# Designing a Minibinder Against a DinB Family Protein

The target is a DinB family protein from Terrabacteria group bacterium ANGP1; the sequence shown may be one domain of it.

Target sequence: MQLCRSTKRPSSGQGGGNVEDRALIQQQLAVSHQIVKQCLGDITEGEAGRVQAAILTPVVWQIGHLALTNTNFIQRAGATSGVTLPARYPELFKTGTGGPANYPPLSEVVKAFDDTHAALMRTVAETKLETPAEGPRGLWKNYSEMFSFANTHRWYHIGKINSLRALLGKPRLFG

Starting binder, 73 residues: DDDDDDDDEAFQAVKRMFRSQLDTMEEFIIDLSDSGDKEQLELMIRQYKYAKKFYLNFLNNPDVSDESEFYIN

A model of the two together, with the target as the first chain:
Amino acid sequence: MQLCRSTKRPSSGQGGGNVEDRALIQQQLAVSHQIVKQCLGDITEGEAGRVQAAILTPVVWQIGHLALTNTNFIQRAGATSGVTLPARYPELFKTGTGGPANYPPLSEVVKAFDDTHAALMRTVAETKLETPAEGPRGLWKNYSEMFSFANTHRWYHIGKINSLRALLGKPRLFG
Amino acid sequence: DDDDDDDDEAFQAVKRMFRSQLDTMEEFIIDLSDSGDKEQLELMIRQYKYAKKFYLNFLNNPDVSDESEFYIN
Repeated sequence: MQLCRSTKRPSSGQGGGNVEDRALIQQQLAVSHQIVKQCLGDITEGEAGRVQAAILTPVVWQIGHLALTNTNFIQRAGATSGVTLPARYPELFKTGTGGPANYPPLSEVVKAFDDTHAALMRTVAETKLETPAEGPRGLWKNYSEMFSFANTHRWYHIGKINSLRALLGKPRLFG
Repeated sequence: DDDDDDDDEAFQAVKRMFRSQLDTMEEFIIDLSDSGDKEQLELMIRQYKYAKKFYLNFLNNPDVSDESEFYIN
């Protein structure tokens, strides 16, 4: 018999990851999402777009980049986000950008980040987490590790935002 | 000579990204341990272990054939 009628516990080697691994990934994404939102609580629209040096990407870029990468990880999992980002977002916010530009308002970009975050949370809930998936340079070997990397990538950008806050004269959120 | 090849500008940039990532997570973990939020602290420590694993995977697997999909900034 290959299938159990009722399973309340994870089965080894079959289907998606166990419930606790899924819940852990979702809890970690919820924390990083909340920290990003807290970092923005005292940032004005004028401050969000401020280019403080030629090589420093502004706060609004950091958030747009996180919104875009949420959709990229959803696509890598073979899913669709159900969120239509404005057509300019890939060119404005992809890796290697962040120079002077006519950026959208921070409020718009934060909504995009929130919407794509919710879509990523749904993707994590629905994906078979043990499915093999090779990341660049061997960074991950399955979808479970890929979603964990999506979260650790957010922490890189949280650090950038924390530094940008300091350059704006804002108090550090942590550290 | 091989050490010089490993120190190229792109490799060092990615290496700095991972160090910054770990440093940021460490700062948050320290704040959590001071606040006494044990559940969030445990959650964050587990995520930090993944970040270290990803860093080690990067250091030990330089032969990744598809660099165009590497999303670092």

Every structure and every outcome described here comes from a computer model; none has been measured in an experiment.

1. I need a binder at least as good as the parent, which here is the starting design. Does the p.Asp66Glu variant clear that bar? Asp66 sits in the binder's C-terminal loop, with only a slight brush against the target's Pro136. Yes, it is predicted to match the parent, though not to pass it, so the parent stays. Glu66 makes no lasting contact with the target. The edit keeps the negative charge and adds a little length, at a position that had little contact to lose, which probably explains the small effect.

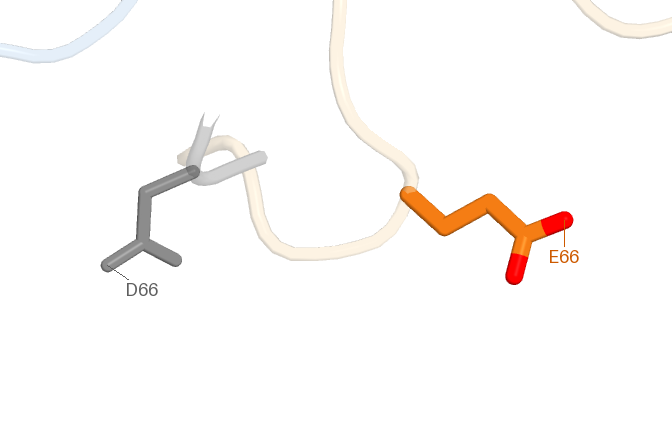
Close-up of p.Asp66Glu, with the old side chain in gray and the new one in orange; no target residue, which would be blue, is close enough to be drawn. Throughout, dashed lines are the polar contacts of just the one model drawn; the text goes by what most predictions agree on, which may be fewer bonds.

2. Does p.Met25Gln increase, decrease or leave unchanged the predicted binding to the target? Met25 is on the binder's first helix, where it lies against the target's Trp155. Decreased, and by a large margin, so the edit is dropped. Gln25 still rests on Trp155, but the binder's Ser20 loses its contact with the target's Tyr156, while Gln47 gains a hydrogen bond to Thr152. The likely problem is polarity: glutamine is a poorer partner than methionine for a large aromatic surface, even when it touches the same residue.

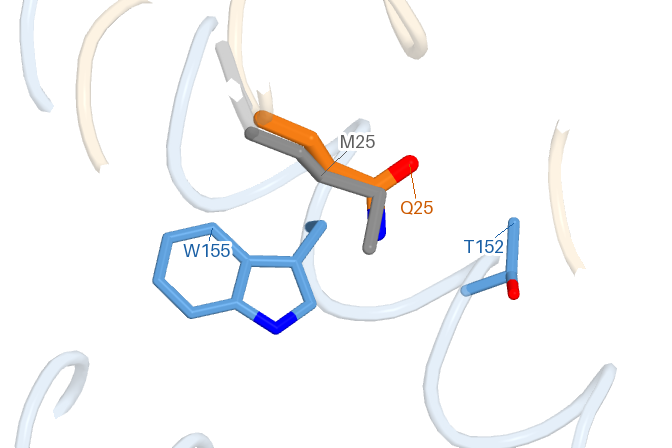
Close-up of p.Met25Gln, with target residues Thr152 and Trp155.

3. Would p.Phe54Leu + p.Asn73Glu damage the interface between this binder and the target? Phe54, on the second helix, packs against the target's Leu139, Glu145, Ser148, Phe149 and Thr152. Asn73, the last residue of the chain, lies on Trp61 and makes a hydrogen bond through its backbone to Tyr156. Yes, predicted binding suffers, and the parent is kept. Leu54 holds on to only Leu139 and Phe149, and Glu73 leaves its old partners for a loose position near Ile55 and Thr57. The lost contacts fit the decline, but the two edits came together, so neither can be blamed alone.

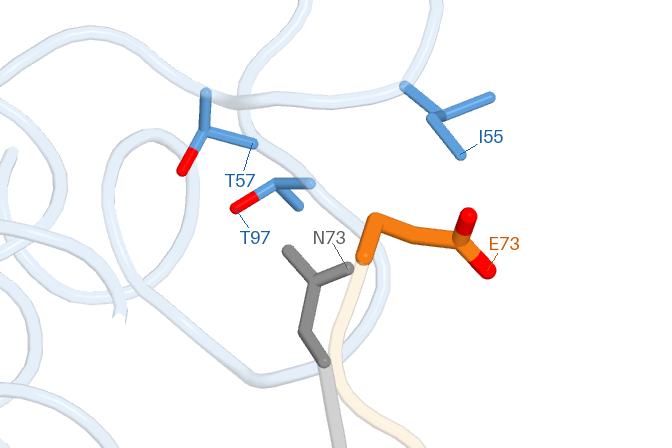
Close-up of p.Asn73Glu, with target residues Ile55, Thr57 and Thr97.

4. Is the p.Asp31Ser variant at least as good as the parent? Asp31 is near the end of the first helix, where it packs on the target's Phe174 and its side chain hydrogen-bonds to the backbone of Gly175. Yes, and it is predicted to surpass it, so p.Asp31Ser is carried forward into a new parent. Ser31 only grazes Phe174, and the hydrogen bond is gone. The contacts alone therefore don't account for the gain. One possibility is that a small, neutral side chain suits the space beside Phe174 better than a charged one.

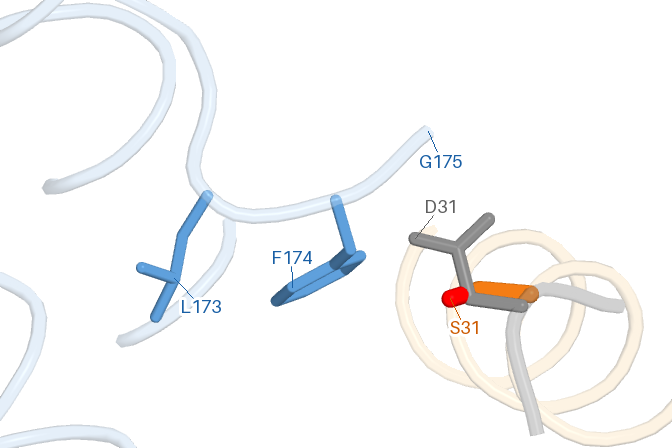
Close-up of p.Asp31Ser, with target residues Leu173, Phe174 and Gly175.

5. How would you classify the predicted effect of p.Glu39Leu + p.Pro62Val on binding: increased, decreased or unchanged? Glu39, on the second helix, has no lasting contact with the target. Pro62, in the loop after that helix, makes a backbone hydrogen bond to the target's Arg137. Decreased, and heavily; neither edit is kept. Leu39 also finds no partner, Val62 loses the link to Arg137, and the binder shifts on the target. Gln21 gives up its hydrogen bond to the backbone of Thr152 along the way. The lost loop contact may contribute, but the pair leaves the two effects tangled.

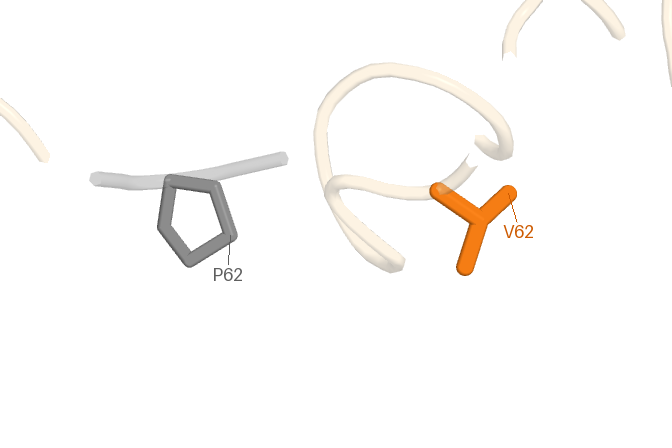
Close-up of p.Pro62Val, with no target residue close enough to be drawn.

6. Can you tell me whether p.Glu27Pro + p.Asn61Arg harms the interface? Glu27, on the first helix, forms a salt bridge with the target's Arg172 and packs on Phe174 and Gly175. Asn61, in the loop, hydrogen-bonds to the backbone of Arg137 with its side chain and to Arg137 with its own backbone. No, predicted binding roughly holds, but with no gain the parent stays. Pro27 keeps only a backbone-to-backbone hydrogen bond with Gly175, while Arg61 reaches the backbones of Gly138 and Leu139 and forms a salt bridge with Glu145. The new charge pairing may offset the one that was lost, though the binder also shifts.

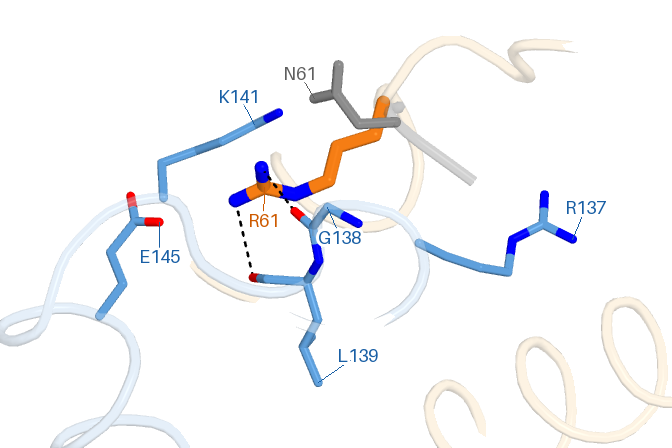
Close-up of p.Asn61Arg, with target residues Arg137, Gly138, Leu139, Lys141 and Glu145.

7. The next variant is p.Val64Thr. Does it at least equal the parent? Val64 is a loop residue with a backbone hydrogen bond to the target's Arg137. No, it is predicted to fall short, and the edit is left behind. Thr64 has only a faint contact with Arg137, and the binder settles differently, with Gln21 again losing its hydrogen bond to the backbone of Thr152. Weaker anchoring of the loop at Arg137 is a plausible cause.

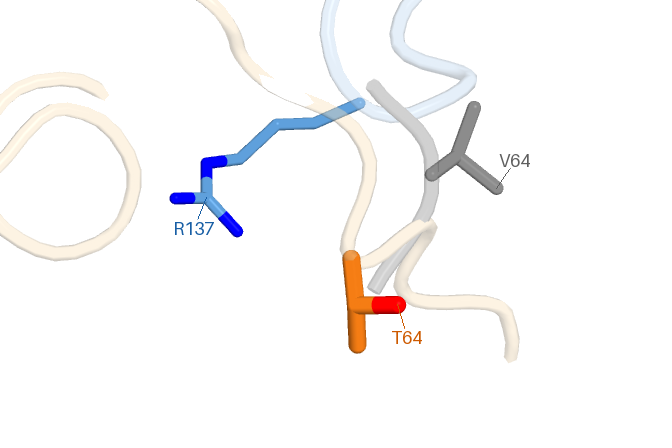
Close-up of p.Val64Thr, with target residue Arg137.

8. Does p.Ser68Asp raise, lower or leave alone the predicted binding? Ser68 is in the C-terminal loop and has no lasting contact with the target. It lowers it, and the parent remains in place. Asp68 actually gains a contact, packing on Pro136, but the pose moves and the backbone hydrogen bond from Leu43 to Gln28 disappears. The contacts near the edit don't explain the decline.

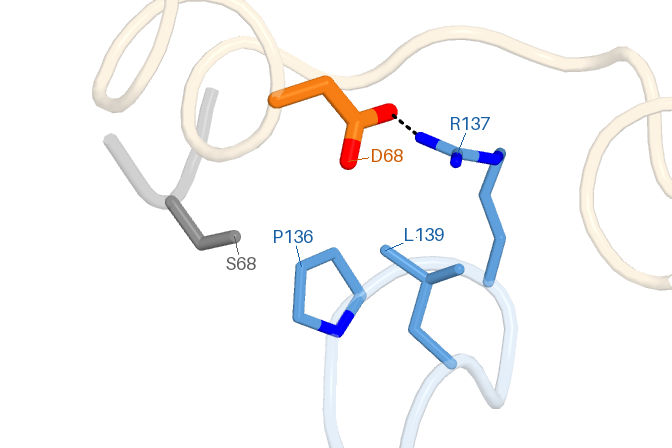
Close-up of p.Ser68Asp, with target residues Pro136, Arg137 and Leu139.

9. Would p.Ala51Val + p.Phe54Trp be expected to hurt the interface? Both residues are on the second helix. Ala51 touches the target's Thr152, and Phe54 covers Leu139, Glu145, Ser148, Phe149 and Thr152. Yes, predicted binding suffers badly, and both edits are discarded. The model does not settle on a reliable placement for this binder, so there are no new contacts to interpret. Both edits add bulk where the helix meets the target, and crowding is a reasonable suspicion, though it can't be assigned to one of them.

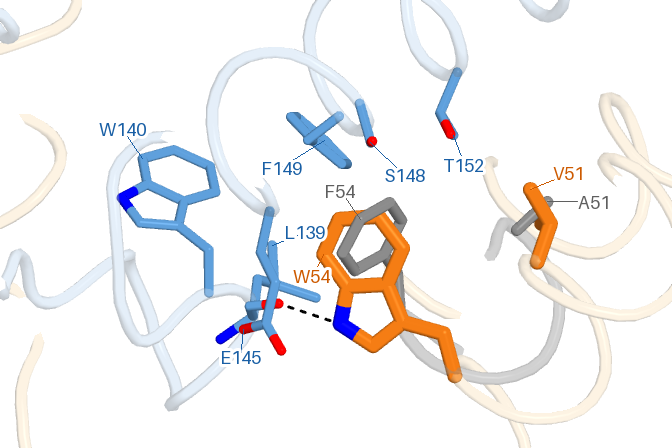
Close-up of p.Ala51Val + p.Phe54Trp, with target residues Leu139, Trp140, Glu145, Ser148, Phe149 and Thr152.

10. I want a binder no worse than the parent. Does p.Phe18Met + p.Arg46Leu qualify? Phe18, on the first helix, packs on the target's Leu139 and Phe149; Arg46, on the second, lies along Leu24. No, it is predicted to be worse, so the parent is unchanged. Met18 keeps just a light touch on Leu139, while Leu46 still packs on Leu24. Losing the aromatic contact with Phe149 may matter, but the variant does not separate that from the loss of a positive charge at position 46.

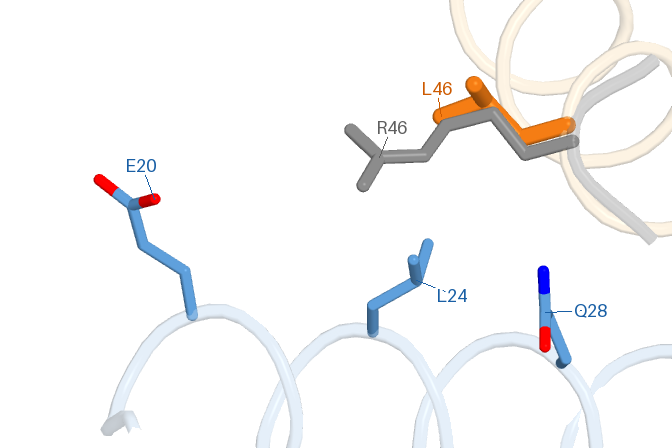
Close-up of p.Arg46Leu, with target residues Glu20, Leu24 and Gln28.

11. What does p.Thr24Ile do to predicted binding: increase it, decrease it or neither? Thr24 is on the first helix, in contact with the target's Trp155, Ile158, Gly159 and Phe174. It decreases it, and threonine stays. Ile24 keeps Trp155 and Phe174 but loses Ile158 and Gly159. The binder shifts, and Glu27 loses its salt bridge with Arg172. Isoleucine is larger and lacks threonine's polar group, so a poorer fit in this close-packed spot is the likely reason.

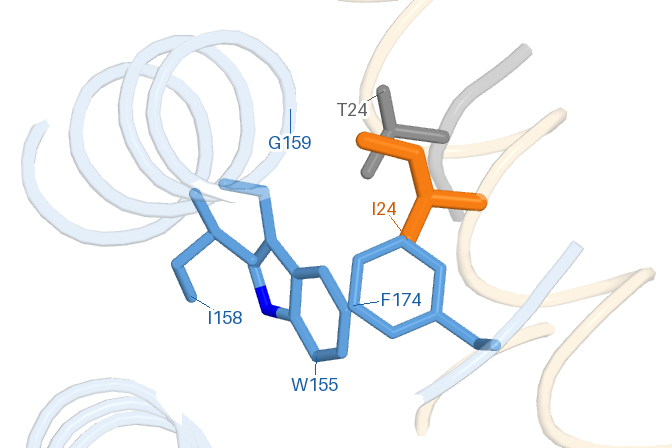
Close-up of p.Thr24Ile, with target residues Trp155, Ile158, Gly159 and Phe174.

12. Is p.Gln21Ala + p.Phe54Leu likely to damage the interface? Gln21, on the first helix, packs on the target's Thr152 and Tyr156 and hydrogen-bonds to both the side chain and the backbone of Thr152. Phe54 has the same broad set of contacts as before. No, the pair is predicted to improve binding, and both edits join p.Asp31Ser in the new parent. Ala21 rests on Thr152, Trp155 and Tyr156, and Leu54 on Glu145 and Phe149. A small nonpolar residue probably sits well against those aromatic rings, but the gain belongs to the pair.

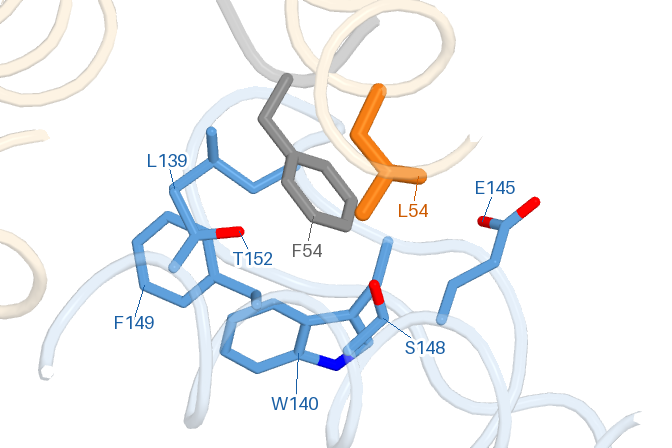
Close-up of p.Phe54Leu, with target residues Leu139, Trp140, Glu145, Ser148, Phe149 and Thr152.

13. Does the p.Ser20Thr + p.Phe28Trp variant keep up with the parent? Both positions are on the first helix. Ser20 packs on the target's Tyr156, and Phe28 on Val31, Ile35, Trp155 and Phe174. Yes, it is predicted to match it, without the improvement needed to replace it. Thr20 keeps Tyr156, and Trp28 keeps everything except Val31. Swapping one large aromatic for another likely preserves most of this greasy contact.

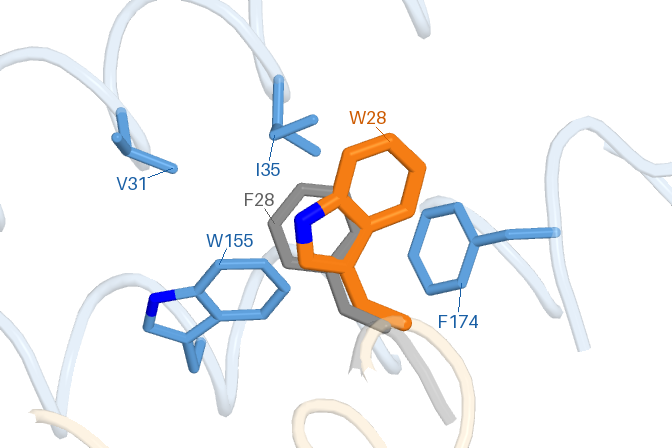
Close-up of p.Phe28Trp, with target residues Val31, Ile35, Trp155 and Phe174.

14. Increased, decreased or unchanged: which describes the predicted effect of p.Lys53Ile + p.Ile72Leu? Lys53, on the second helix, is only marginally in touch with the target's Glu145. Ile72, near the chain's end, packs on Thr95 and makes backbone hydrogen bonds to His65 and Thr95. Unchanged, more or less, so the parent stands. Ile53 lies loosely near Asn18, while Leu72 keeps the bond to Thr95 and now packs on Tyr156. Leucine and isoleucine are similar in size and greasiness, which fits the small effect at that position.

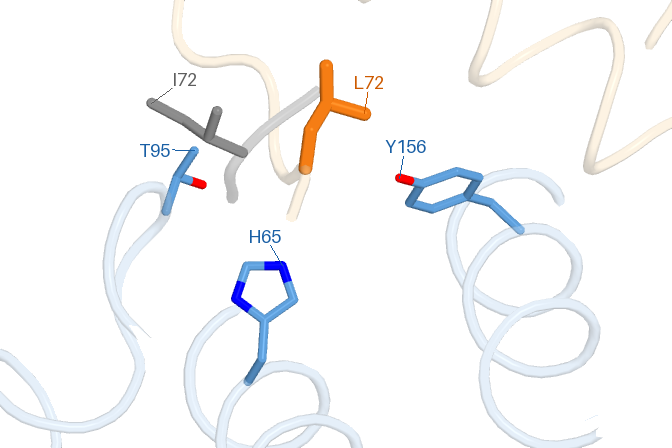
Close-up of p.Ile72Leu, with target residues His65, Thr95 and Tyr156.

15. Would you expect p.Phe70Glu to weaken the interface? Phe70 is in the C-terminal loop, packed on the target's Arg76, Pro136 and Trp140. No, predicted binding approximately holds, though the parent is not displaced. Glu70 has no lasting contact with the target at all. The lost contacts would suggest a penalty, and nothing in the new pose explains why none appears.

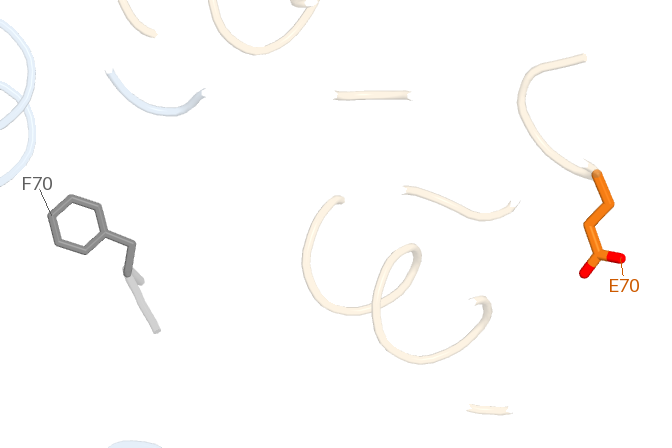
Close-up of p.Phe70Glu, with no target residue close enough to be drawn.

16. Next comes p.Phe18Leu + p.Asn73Thr. Is it at least the parent's equal? Phe18 packs on the target's Leu139, Phe149 and Thr152, while Asn73 skims several residues, among them His65, Thr95 and His153. Yes, it is predicted to be about equal, and the parent is retained. Leu18 keeps only Phe149, and Thr73 stays loosely among much the same neighbors. Leucine is still greasy enough to cover Phe149, which may be why little is lost.

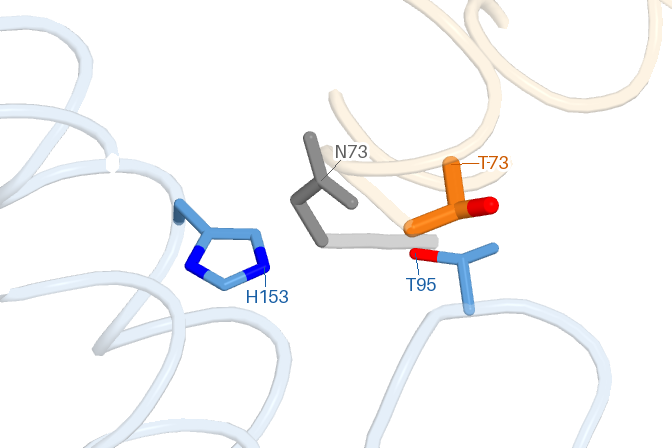
Close-up of p.Asn73Thr, with target residues Thr95 and His153.

17. How does p.Gln47His + p.Asn57Asp change predicted binding, if at all? Both residues are on the second helix. Gln47 packs on the target's Gln28, and Asn57 has no lasting contact. It increases it, and both edits are carried forward into the parent. His47 packs on Leu24, Gln28 and Ser148 and hydrogen-bonds to Ser148; Asp57 still touches nothing. Nearby, Arg46 forms a salt bridge with Glu20, and Tyr50 hydrogen-bonds to the backbone of Asn18. The richer contacts around His47 are a likely source of the gain, but p.Asn57Asp was not tested apart from it.

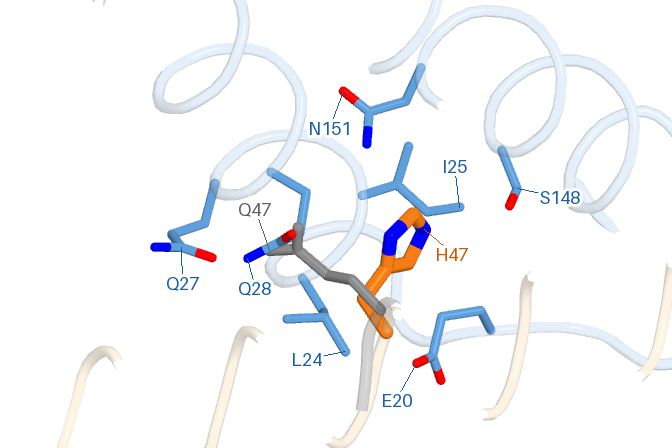
Close-up of p.Gln47His, with target residues Glu20, Leu24, Ile25, Gln27, Gln28, Ser148 and Asn151.

18. Does p.Ala21Leu + p.Leu43Thr threaten the interface? Ala21 packs on the target's Thr152, Trp155 and Tyr156, and Leu43, on the second helix, on Leu24 and Gln27. Yes, predicted binding declines, and the parent is kept. Leu21 loses Trp155, while Thr43 keeps its partners and adds Gln28. Elsewhere, Val14 drops Leu139, and Met17 and Phe18 both drop Phe149. The larger side chain at 21 may disturb how the first helix sits, though the pairing leaves that unproven.

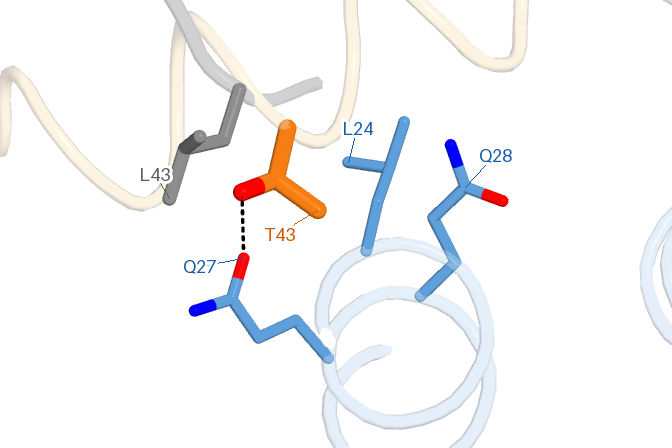
Close-up of p.Leu43Thr, with target residues Leu24, Gln27 and Gln28.

The best design overall is the parent that came through this last comparison. It carries p.Asp31Ser, p.Gln21Ala, p.Phe54Leu, p.Gln47His and p.Asn57Asp, and is predicted to bind far better than the starting design.

Final binder: DDDDDDDDEAFQAVKRMFRSALDTMEEFIISLSDSGDKEQLELMIRHYKYAKKLYLDFLNNPDVSDESEFYIN

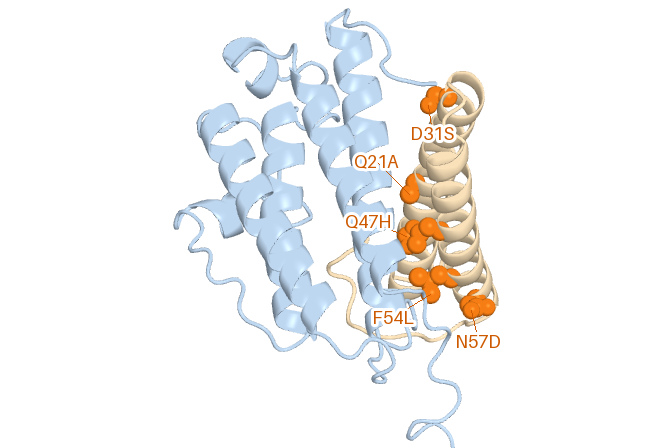
The whole final complex, with the target in pale blue, the binder in pale orange and the side chains that differ from the start as orange spheres.

What does this target want from a binder? The predictions favor a first helix that presents a greasy face to the target's Leu139, Phe149, Trp155 and Phe174. Position 25 calls for a nonpolar side chain such as methionine; glutamine is heavily penalized. Position 28 suits a large aromatic, and position 18 a greasy residue that still covers Phe149. Between them, smaller is safer: threonine at 24 and alanine at 21, with serine preferred to aspartate at 31.

On the second helix, the favored pattern is histidine at 47, with Arg46 and Tyr50 making polar contacts around Glu20, Asn18 and Ser148. Leucine at 54 features in the best design, while tryptophan there, paired with valine at 51, goes badly. The loop is best left alone at Val64, probably at Pro62 as well, and at Ser68, where aspartate is unfavorable. Positions 66 and 70 look more forgiving. Above all, the predictions advise against polar replacements in the greasy center and extra bulk where the helices sit close to the target. Where edits were made in pairs, the lesson for each single position remains tentative.